Fitting a nanobody to a DNA-binding domain

How does a protein grip a surface that mixes charged arginines, broad aromatic rings and exposed backbone? Each calls for a different chemical partner. That is the problem at this site on the DNA-binding domain of a bacterial methylated-DNA-[protein]-cysteine S-methyltransferase family protein.

Target sequence: MATLDDRPRGSQRKVYQDILLVVAQIPRGQVATYGQIAWIVGAATPRMVGYALAGLPENTDIPWQRVINSQGGLSPRGDPLAVDVQRRRLEAEGVQFGPEGRVDLDRFGWEGPDPGWLDEHGFVLAPWRRRRG

Starting nanobody sequence: QVQLQESGGGLVQAGGSLRLSCAASGSIFSRYAFDWDRQAPGKQRELVATISVRGGTLYADSVKGRFTISRDNAKNTVYLQMNSLKPEDTAVYYCNAEYYDQWSPDLDYWGQGTQVTVSS

Modelled complex:
């Protein structure tokens, strides 16, 4: 079967696809931050992650709801109802929000993909890492 | 902890070119990703271009093919080459540095901006 090859026609398209590939790995019931996704991809920034997720169609299978800010909070999308949708989806997955609407990243934070998966997909570790503390 | 100073703005006729510079001082330059944002009068600040620690780039649709972001780690400087300028590109342009990792809060640092005016 012939497929339309949307793999890269420029560096931006490649980075976008890599962001989505990593986001797809976040398990149900866990969350990642924009910075974490950008760090894993290596060629991305947190703002690029935000742009990639904001561009997804409404019926996407990409688990965009599992990406939150580094304070454990949900990012506004200009529509107050979008924040409610994200929260409800995360709660349905078993993620709990504290009194100020923040997720405990120590409890629900994703540790990242398996190292073998990273190597298989050609993601390069950043020059430095801090242990989760 | 990083300080940013933009330069290179000015008045240019439509179709012309400018190169903006963002000089960074303070913490280690190579640990930061950088963005160029712009804000026209009465409008919200919008992302123009971004460049990651490892050189990956992203551009707003309105500037693709005309603007190029680059970085020179030896000179601690980020550039925005702006070609085929349009009156719609008139704005204050801001440099932003992003610091991030898997475990720490994401942090942003902003410059004061440089004015770009494109006359028709």
């Amino acid at each position: 079967m012939a497929t339309l090859d949307d793999r890269p026609r420029g560096s931006q398209r490649k980075v976008y696809q890599d962001i989505l590939l990593v986001v797809a790995q976040i398990p149900r019931g866990q969350v990642a931050t924009y910075g974490q996704i950008a760090w894993i991809v290596g060629a991305a920034t947190p703002r690029m992650v935000g742009y990639a997720l904001a561009g997804l169609p409404e019926n996407t299978d990409i688990p965009w709801q599992r990406v939150i800010n580094s304070q454990g909070g949900l990012s506004p999308r200009g529509d107050p109802l979008a924040v409610d949708v994200q929260r409800r989806r995360l709660e349905a997955e078993g993620v709990q929000f504290g009194p100020e609407g923040r997720v405990d990243l120590d409890r629900f934070g994703w540790e990242g993909p398996d190292p073998g998966w990273l190597d298989e997909h050609g993601f390069v570790l950043a020059p430095w890492r801090r242990r989760r503390g | 902890q990083v300080q940013l100073q933009e330069s290179g703005g000015g008045l240019v006729q439509a179709g012309g070119s400018l190169r903006l510079s963002c000089a960074a001082s303070g913490s280690i330059f190579s640990r930061y990703a950088f963005d160029w944002d712009r804000q026209a009068p009465g409008k919200q600040r919008e992302l123009v271009a971004t460049i990651s620690v490892r050189g990956g780039t992203l551009y707003a649709d309105s500037v693709k093919g005309r603007f190029t972001i680059s970085r020179d780690n030896a000179k601690n400087t980020v550039y925005l080459q702006m070609n085929s300028l349009k009156p719609e590109d008139t704005a204050v342009y801001y440099c932003n540095a992003e610091y991030y990792d898997q475990w720490s809060p994401d942090l942003d640092y902003w410059g004061q901006g440089t004015q770009v005016t494109v006359s028709s």

All structures and binding outcomes here are computed predictions, not measurements. Numbering runs sequentially along each chain and follows no antibody scheme. Every replacement is in the binder, and each variant is compared with the reference, the best design so far.

Is this binder improved by D101Y, in CDR3?

Result: It appears so; predicted binding strengthens, and this variant becomes the reference. Asp101 lies against target Trp39, whereas the tyrosine meets target Trp128 and Arg129, plausibly good partners for a ring. The pose shifts too: binder Trp103 reaches target Tyr34, while binder Asp106 loses its hydrogen bonds.

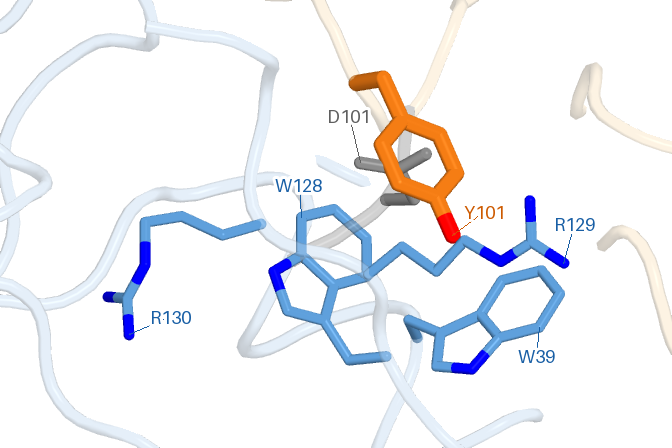
D101Y beside target Trp39, Trp128 and Arg129, with the old side chain gray, the new one orange and target residues blue. Here and below, any dashes link polar atoms that lie close in one sampled model; some don't hold up in repeat predictions, and the text doesn't count them.

Do A33K in CDR1 and R54K in CDR2 push predicted affinity up or down?

Result: Sharply down. Binder Ala33 normally touches target Thr45, and binder Arg54 touches target Gly42 and Val124. The variant cannot be placed reliably, so crowding by a long lysine at 33 is only a guess.

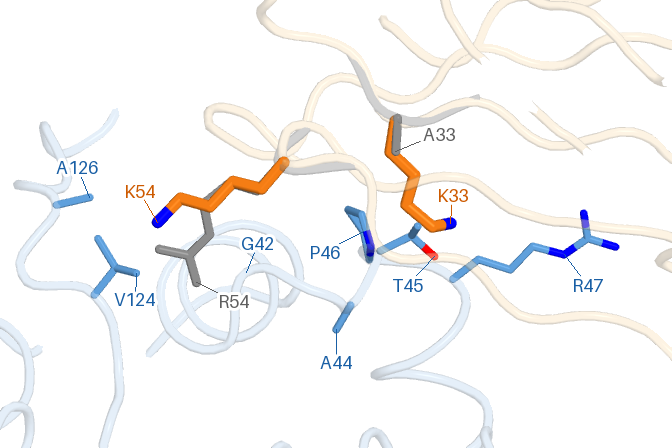
A33K and R54K laid onto the earlier pose, near target Gly42, Thr45 and Val124.

True or false: Y101S with W103F weakens predicted binding.

Result: True, greatly. The pose shifts, and Ser101 only grazes target Trp39 and Trp128. Phe103 gives up the tryptophan's seat against target Tyr34, Pro46 and Arg47, and its backbone hydrogen bond to target Ser70. Either loss of ring surface could matter.

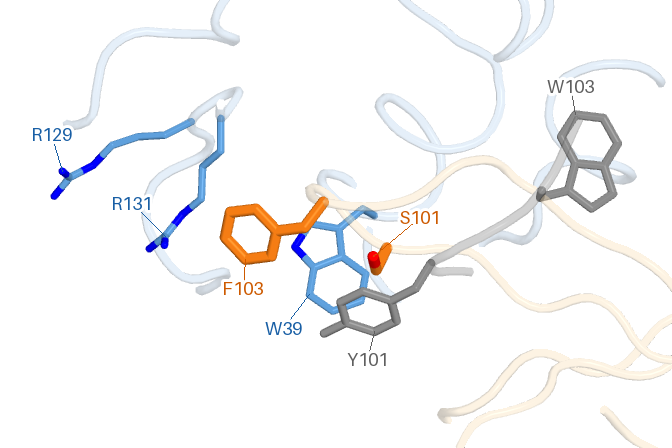
Y101S and W103F near target Trp39, Arg129 and Arg131, with the old binder laid onto the new pose.

Is the binder improved by W103N alone?

Result: It appears not; predicted binding worsens severely. The small, polar asparagine leaves the tryptophan's seat and only brushes target Arg130 and Arg131. Binder Tyr100 and Tyr101 both lose target Trp128, suggesting that Trp103 also steadies its neighbors.

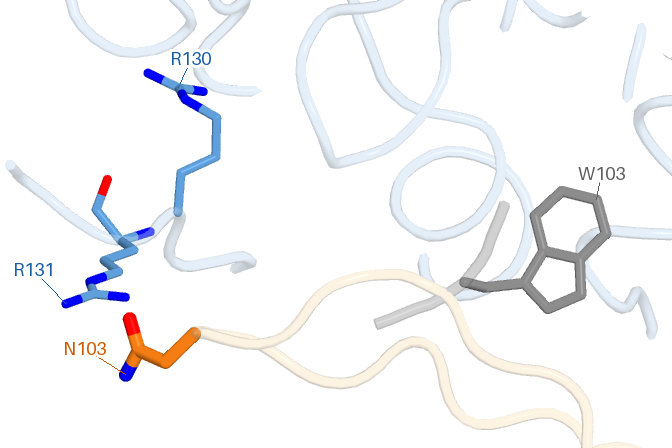
W103N near target Arg130 and Arg131, with the old binder laid onto the new pose.

Which way do Y101D and W103Y move predicted affinity?

Result: Far down. In a shifted pose, Asp101 returns to target Trp39, and Tyr103 trades the tryptophan's contacts for a backbone hydrogen bond to target Arg131. Tyrosine does not fill the same role here, though undoing D101Y may share the blame.

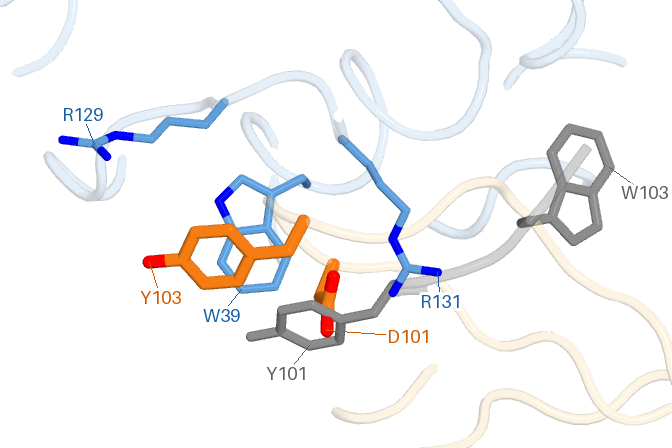
Y101D and W103Y near target Trp39 and Arg131, with the old binder laid onto the new pose.

True or false: Y100F, in CDR3, makes a weaker predicted binder.

Result: True, much weaker. The ring stays among target Gly35, Trp39, Pro46 and Trp128, but loses contact with target Ala38 and the hydrogen bond to the backbone of target Ala44. The missing hydroxyl probably serves as an anchor.

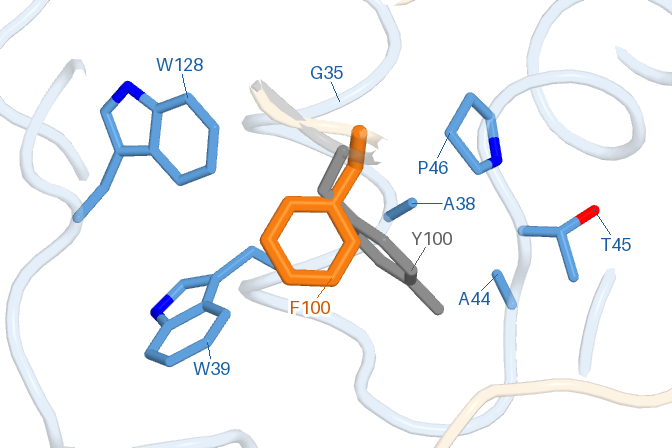
Y100F among target Gly35, Trp39, Ala44, Pro46 and Trp128.

Is the binder improved by L58I, in CDR2, with W103L?

Result: It appears not; predicted binding worsens. Ile58 keeps the leucine's contacts with target Gln12, Val15 and Met48 and adds target Ser11. Leu103 leaves the tryptophan's seat for target Asn69 and Gln71, which seems the likelier cost.

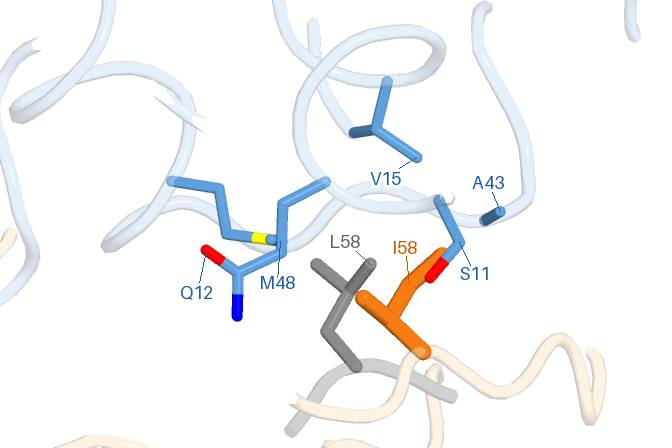
L58I beside target Ser11, Gln12, Val15 and Met48.

Would you expect S52N, in CDR2, to raise or lower predicted affinity?

Result: Lower it. Ser52 hydrogen-bonds to the backbone of target Gly42 and rests against target Ala43. Asparagine bonds to the Ala43 backbone instead, and binder Arg54 loses target Gly42. The longer side chain may fit this loop less snugly.

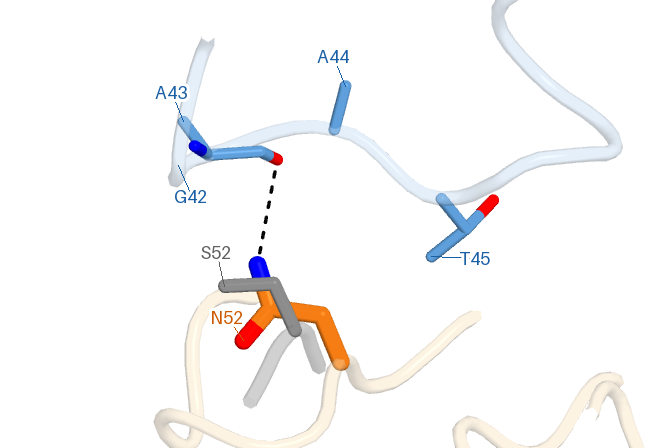
S52N beside target Gly42, Ala43 and Ala44.

True or false: S52Y with V53Y weakens predicted binding.

Result: True, drastically, and no dependable binding mode emerges. Binder Val53 has no consistent target contact to lose, while Ser52 sits close to the target backbone. A ring at 52 may be too large, but the pair does not isolate that.

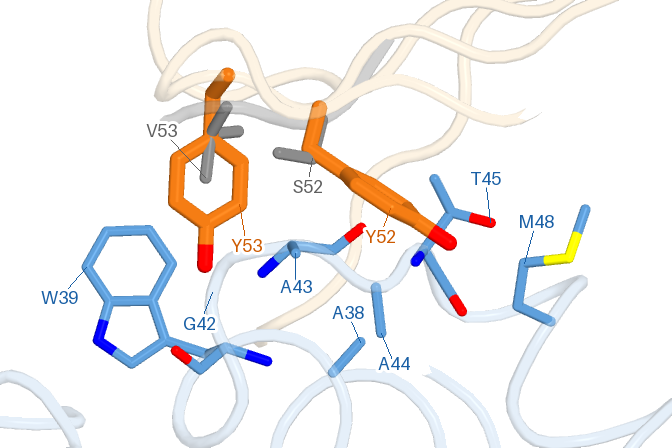
S52Y and V53Y laid onto the earlier pose, near target Trp39, Gly42 and Ala43.

Is the binder improved by R31D in CDR1 with D108E in CDR3?

Result: It appears so; predicted binding strengthens, and both replacements enter the reference. Neither original residue holds a steady contact, and Asp31 and Glu108 merely skim target Trp39 and Arg77, respectively. Binder Arg54 gains a hydrogen bond to the Trp39 backbone. Added negative charge may suit this arginine-rich surface, though direct contacts explain little.

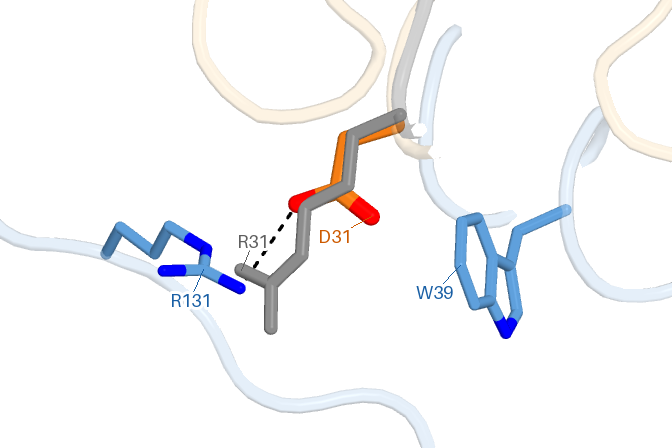
R31D near target Trp39 and Arg131.

Do Y100F and Q102E push predicted affinity up or down?

Result: Steeply down. Position 102 stays at the fringe of target Ser70 and Gln71. Phe100 keeps the ring contacts but cannot hydrogen-bond to target Ala44, the clearest structural loss.

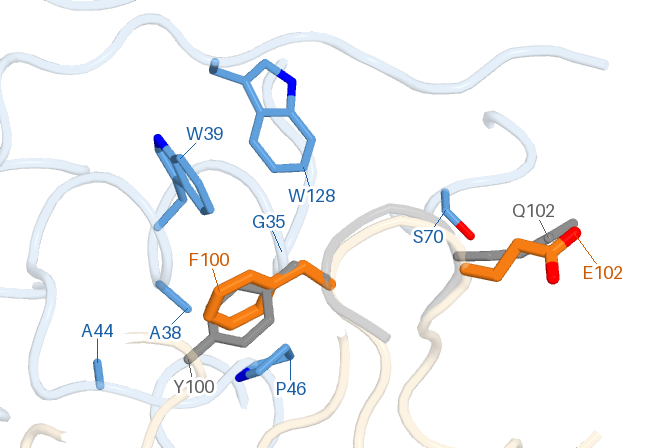
Y100F and Q102E near target Trp39, Ala44 and Ser70.

True or false: Y100F alone weakens the current reference's predicted binding.

Result: True, it becomes weaker. The bond to target Ala44 disappears again, and binder Val53 and Arg54 let go of target Trp39. The ring contacts survive, which points to the hydroxyl.

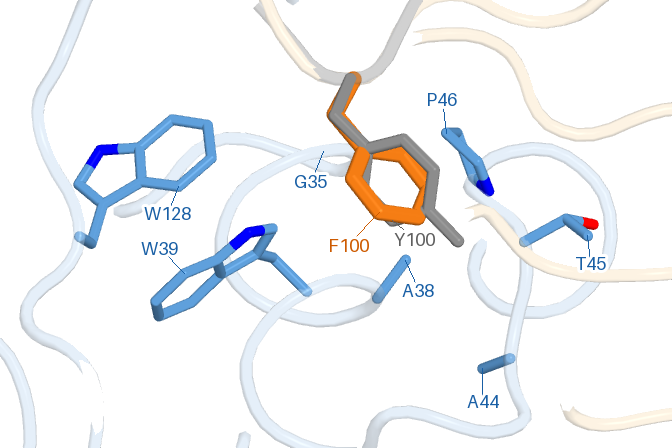
Y100F among target Ala38, Trp39, Ala44 and Trp128.

Is the binder improved by N96K with Y100R, both in CDR3?

Result: It appears not; predicted binding falls steeply, and the placement is unreliable. Binder Asn96 lies at the edge of target Arg47, so lysine there might be repelled. Arginine at 100 also removes the well-seated tyrosine. Either could be responsible.

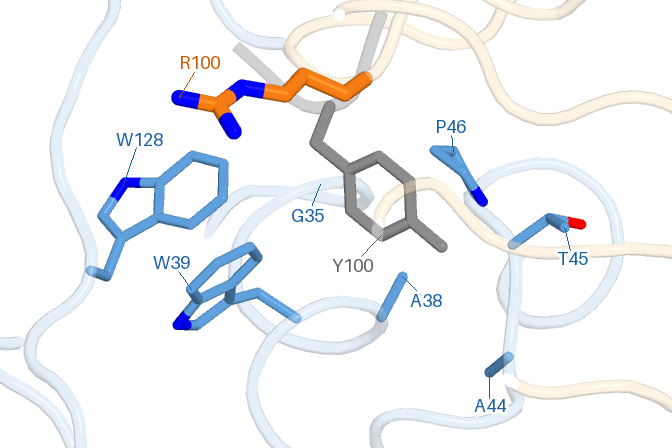
Y100R near target Trp39, Ala44 and Pro46.

Which way do A33S and G56M move predicted affinity?

Result: Down. Ser33 touches target Thr45 as alanine does. In CDR2, Gly56 scarcely reaches target Ala43, whereas methionine lies against target Gly42 and Ala43. Binder Glu98 even gains a salt bridge to target Arg47, so the contacts do not explain the decline.

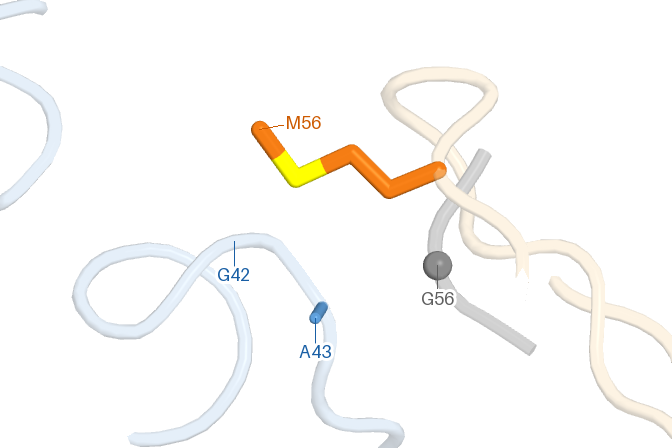
G56M beside target Gly42 and Ala43.

True or false: R54V with Y101F makes a weaker predicted binder.

Result: False; predicted binding barely shifts, and the reference stays. Val54 keeps target Gly42 but loses target Val124 and the hydrogen bond to target Trp39. Phe101 keeps target Trp128 and adds target Trp39, Arg129 and Arg132, with which binder Asp31 now forms a salt bridge. Gains and losses may cancel.

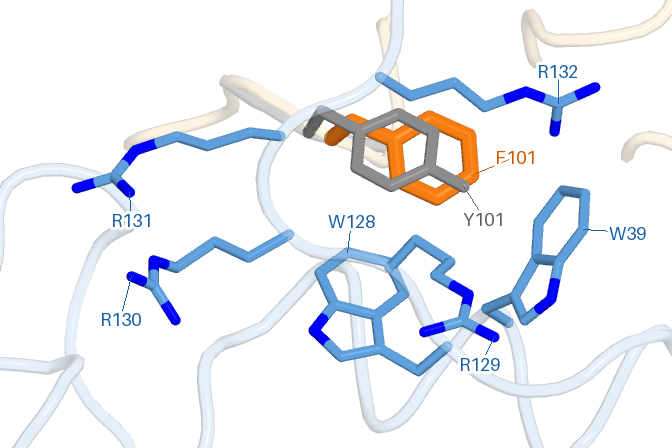
Y101F among target Trp39, Trp128, Arg129 and Arg132.

Is the current reference improved by S52N?

Result: It appears not; predicted binding worsens. This time asparagine keeps the hydrogen bond to target Gly42, but serine's contact with target Ala43 goes, and binder Arg54 again loses Gly42. Size seems to matter as well as bonding.

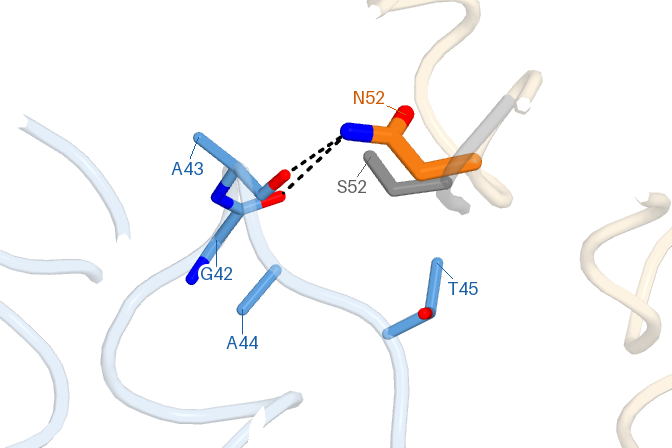
S52N beside target Gly42 and Ala43.

Does S104G, in CDR3, push predicted affinity up or down?

Result: Down. Serine rests against target Asn69, while glycine makes only glancing contact with target Asn69 and Ser75. Removing the side chain may also loosen the loop beside binder Trp103.

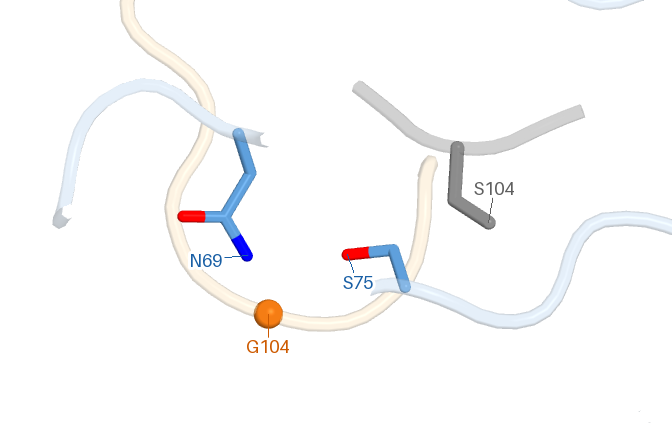
S104G near target Asn69 and Ser75, with the old binder laid onto the new pose.

True or false: V53Y with R54M weakens predicted binding.

Result: False; predicted binding strengthens, and both replacements enter the reference. Tyr53 keeps valine's contact with target Trp39, adds target Gly42 and hydrogen-bonds to the Trp39 backbone, a role Arg54 previously fills. Met54 retains target Gly42 and Val124 without a positive charge. Neither can be credited alone, but tolerance of Tyr53 here casts more suspicion on S52Y in the earlier pair.

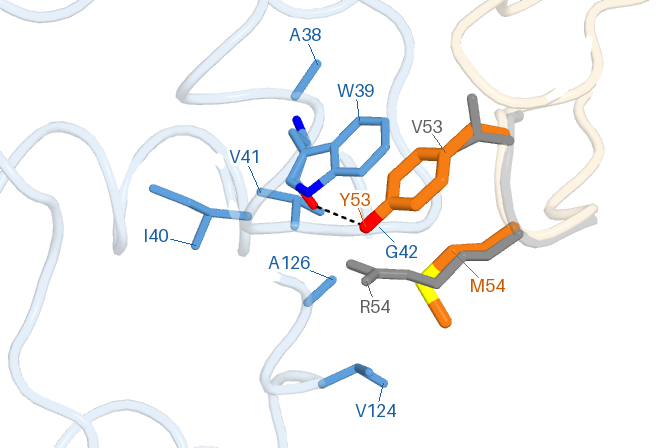
V53Y and R54M beside target Trp39, Gly42 and Val124.

This variant is the best overall. It carries R31D, V53Y, R54M, D101Y and D108E, and is predicted to bind far better than the starting design, with a confidently modeled interface.

Final nanobody sequence: QVQLQESGGGLVQAGGSLRLSCAASGSIFSDYAFDWDRQAPGKQRELVATISYMGGTLYADSVKGRFTISRDNAKNTVYLQMNSLKPEDTAVYYCNAEYYYQWSPDLEYWGQGTQVTVSS

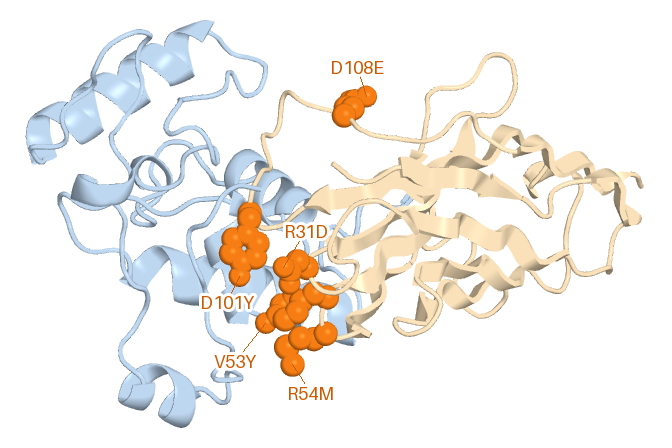
The final complex, with the target pale blue, the binder pale orange and side chains that differ from the start as orange spheres.

What does this target want? The predictions favor an aromatic CDR3. Binder position 100 needs tyrosine, with its ring against target Trp39 and Pro46 and its hydroxyl available to the Ala44 backbone. Position 103 favors tryptophan against target Tyr34, Pro46 and Arg47, with serine beside it at 104. Position 101 favors a ring facing target Trp128, and phenylalanine may serve as well as tyrosine.

In CDR2, the predictions favor a small serine at 52 and the pairing of Tyr53 with Met54 along target Trp39, Gly42 and Val124. Binder Asp35 and Asp37 form salt bridges with target Arg47, and binder Glu98 hydrogen-bonds to target Thr45, though no variant tests these positions. The acidic pair Asp31 and Glu108 is favored at the rim.

The predictions argue against removing the Tyr100 hydroxyl, shrinking Trp103 or enlarging Ser52. More tentatively, since the evidence comes from paired replacements, they discourage new positive charges at binder positions 33, 96 and 100.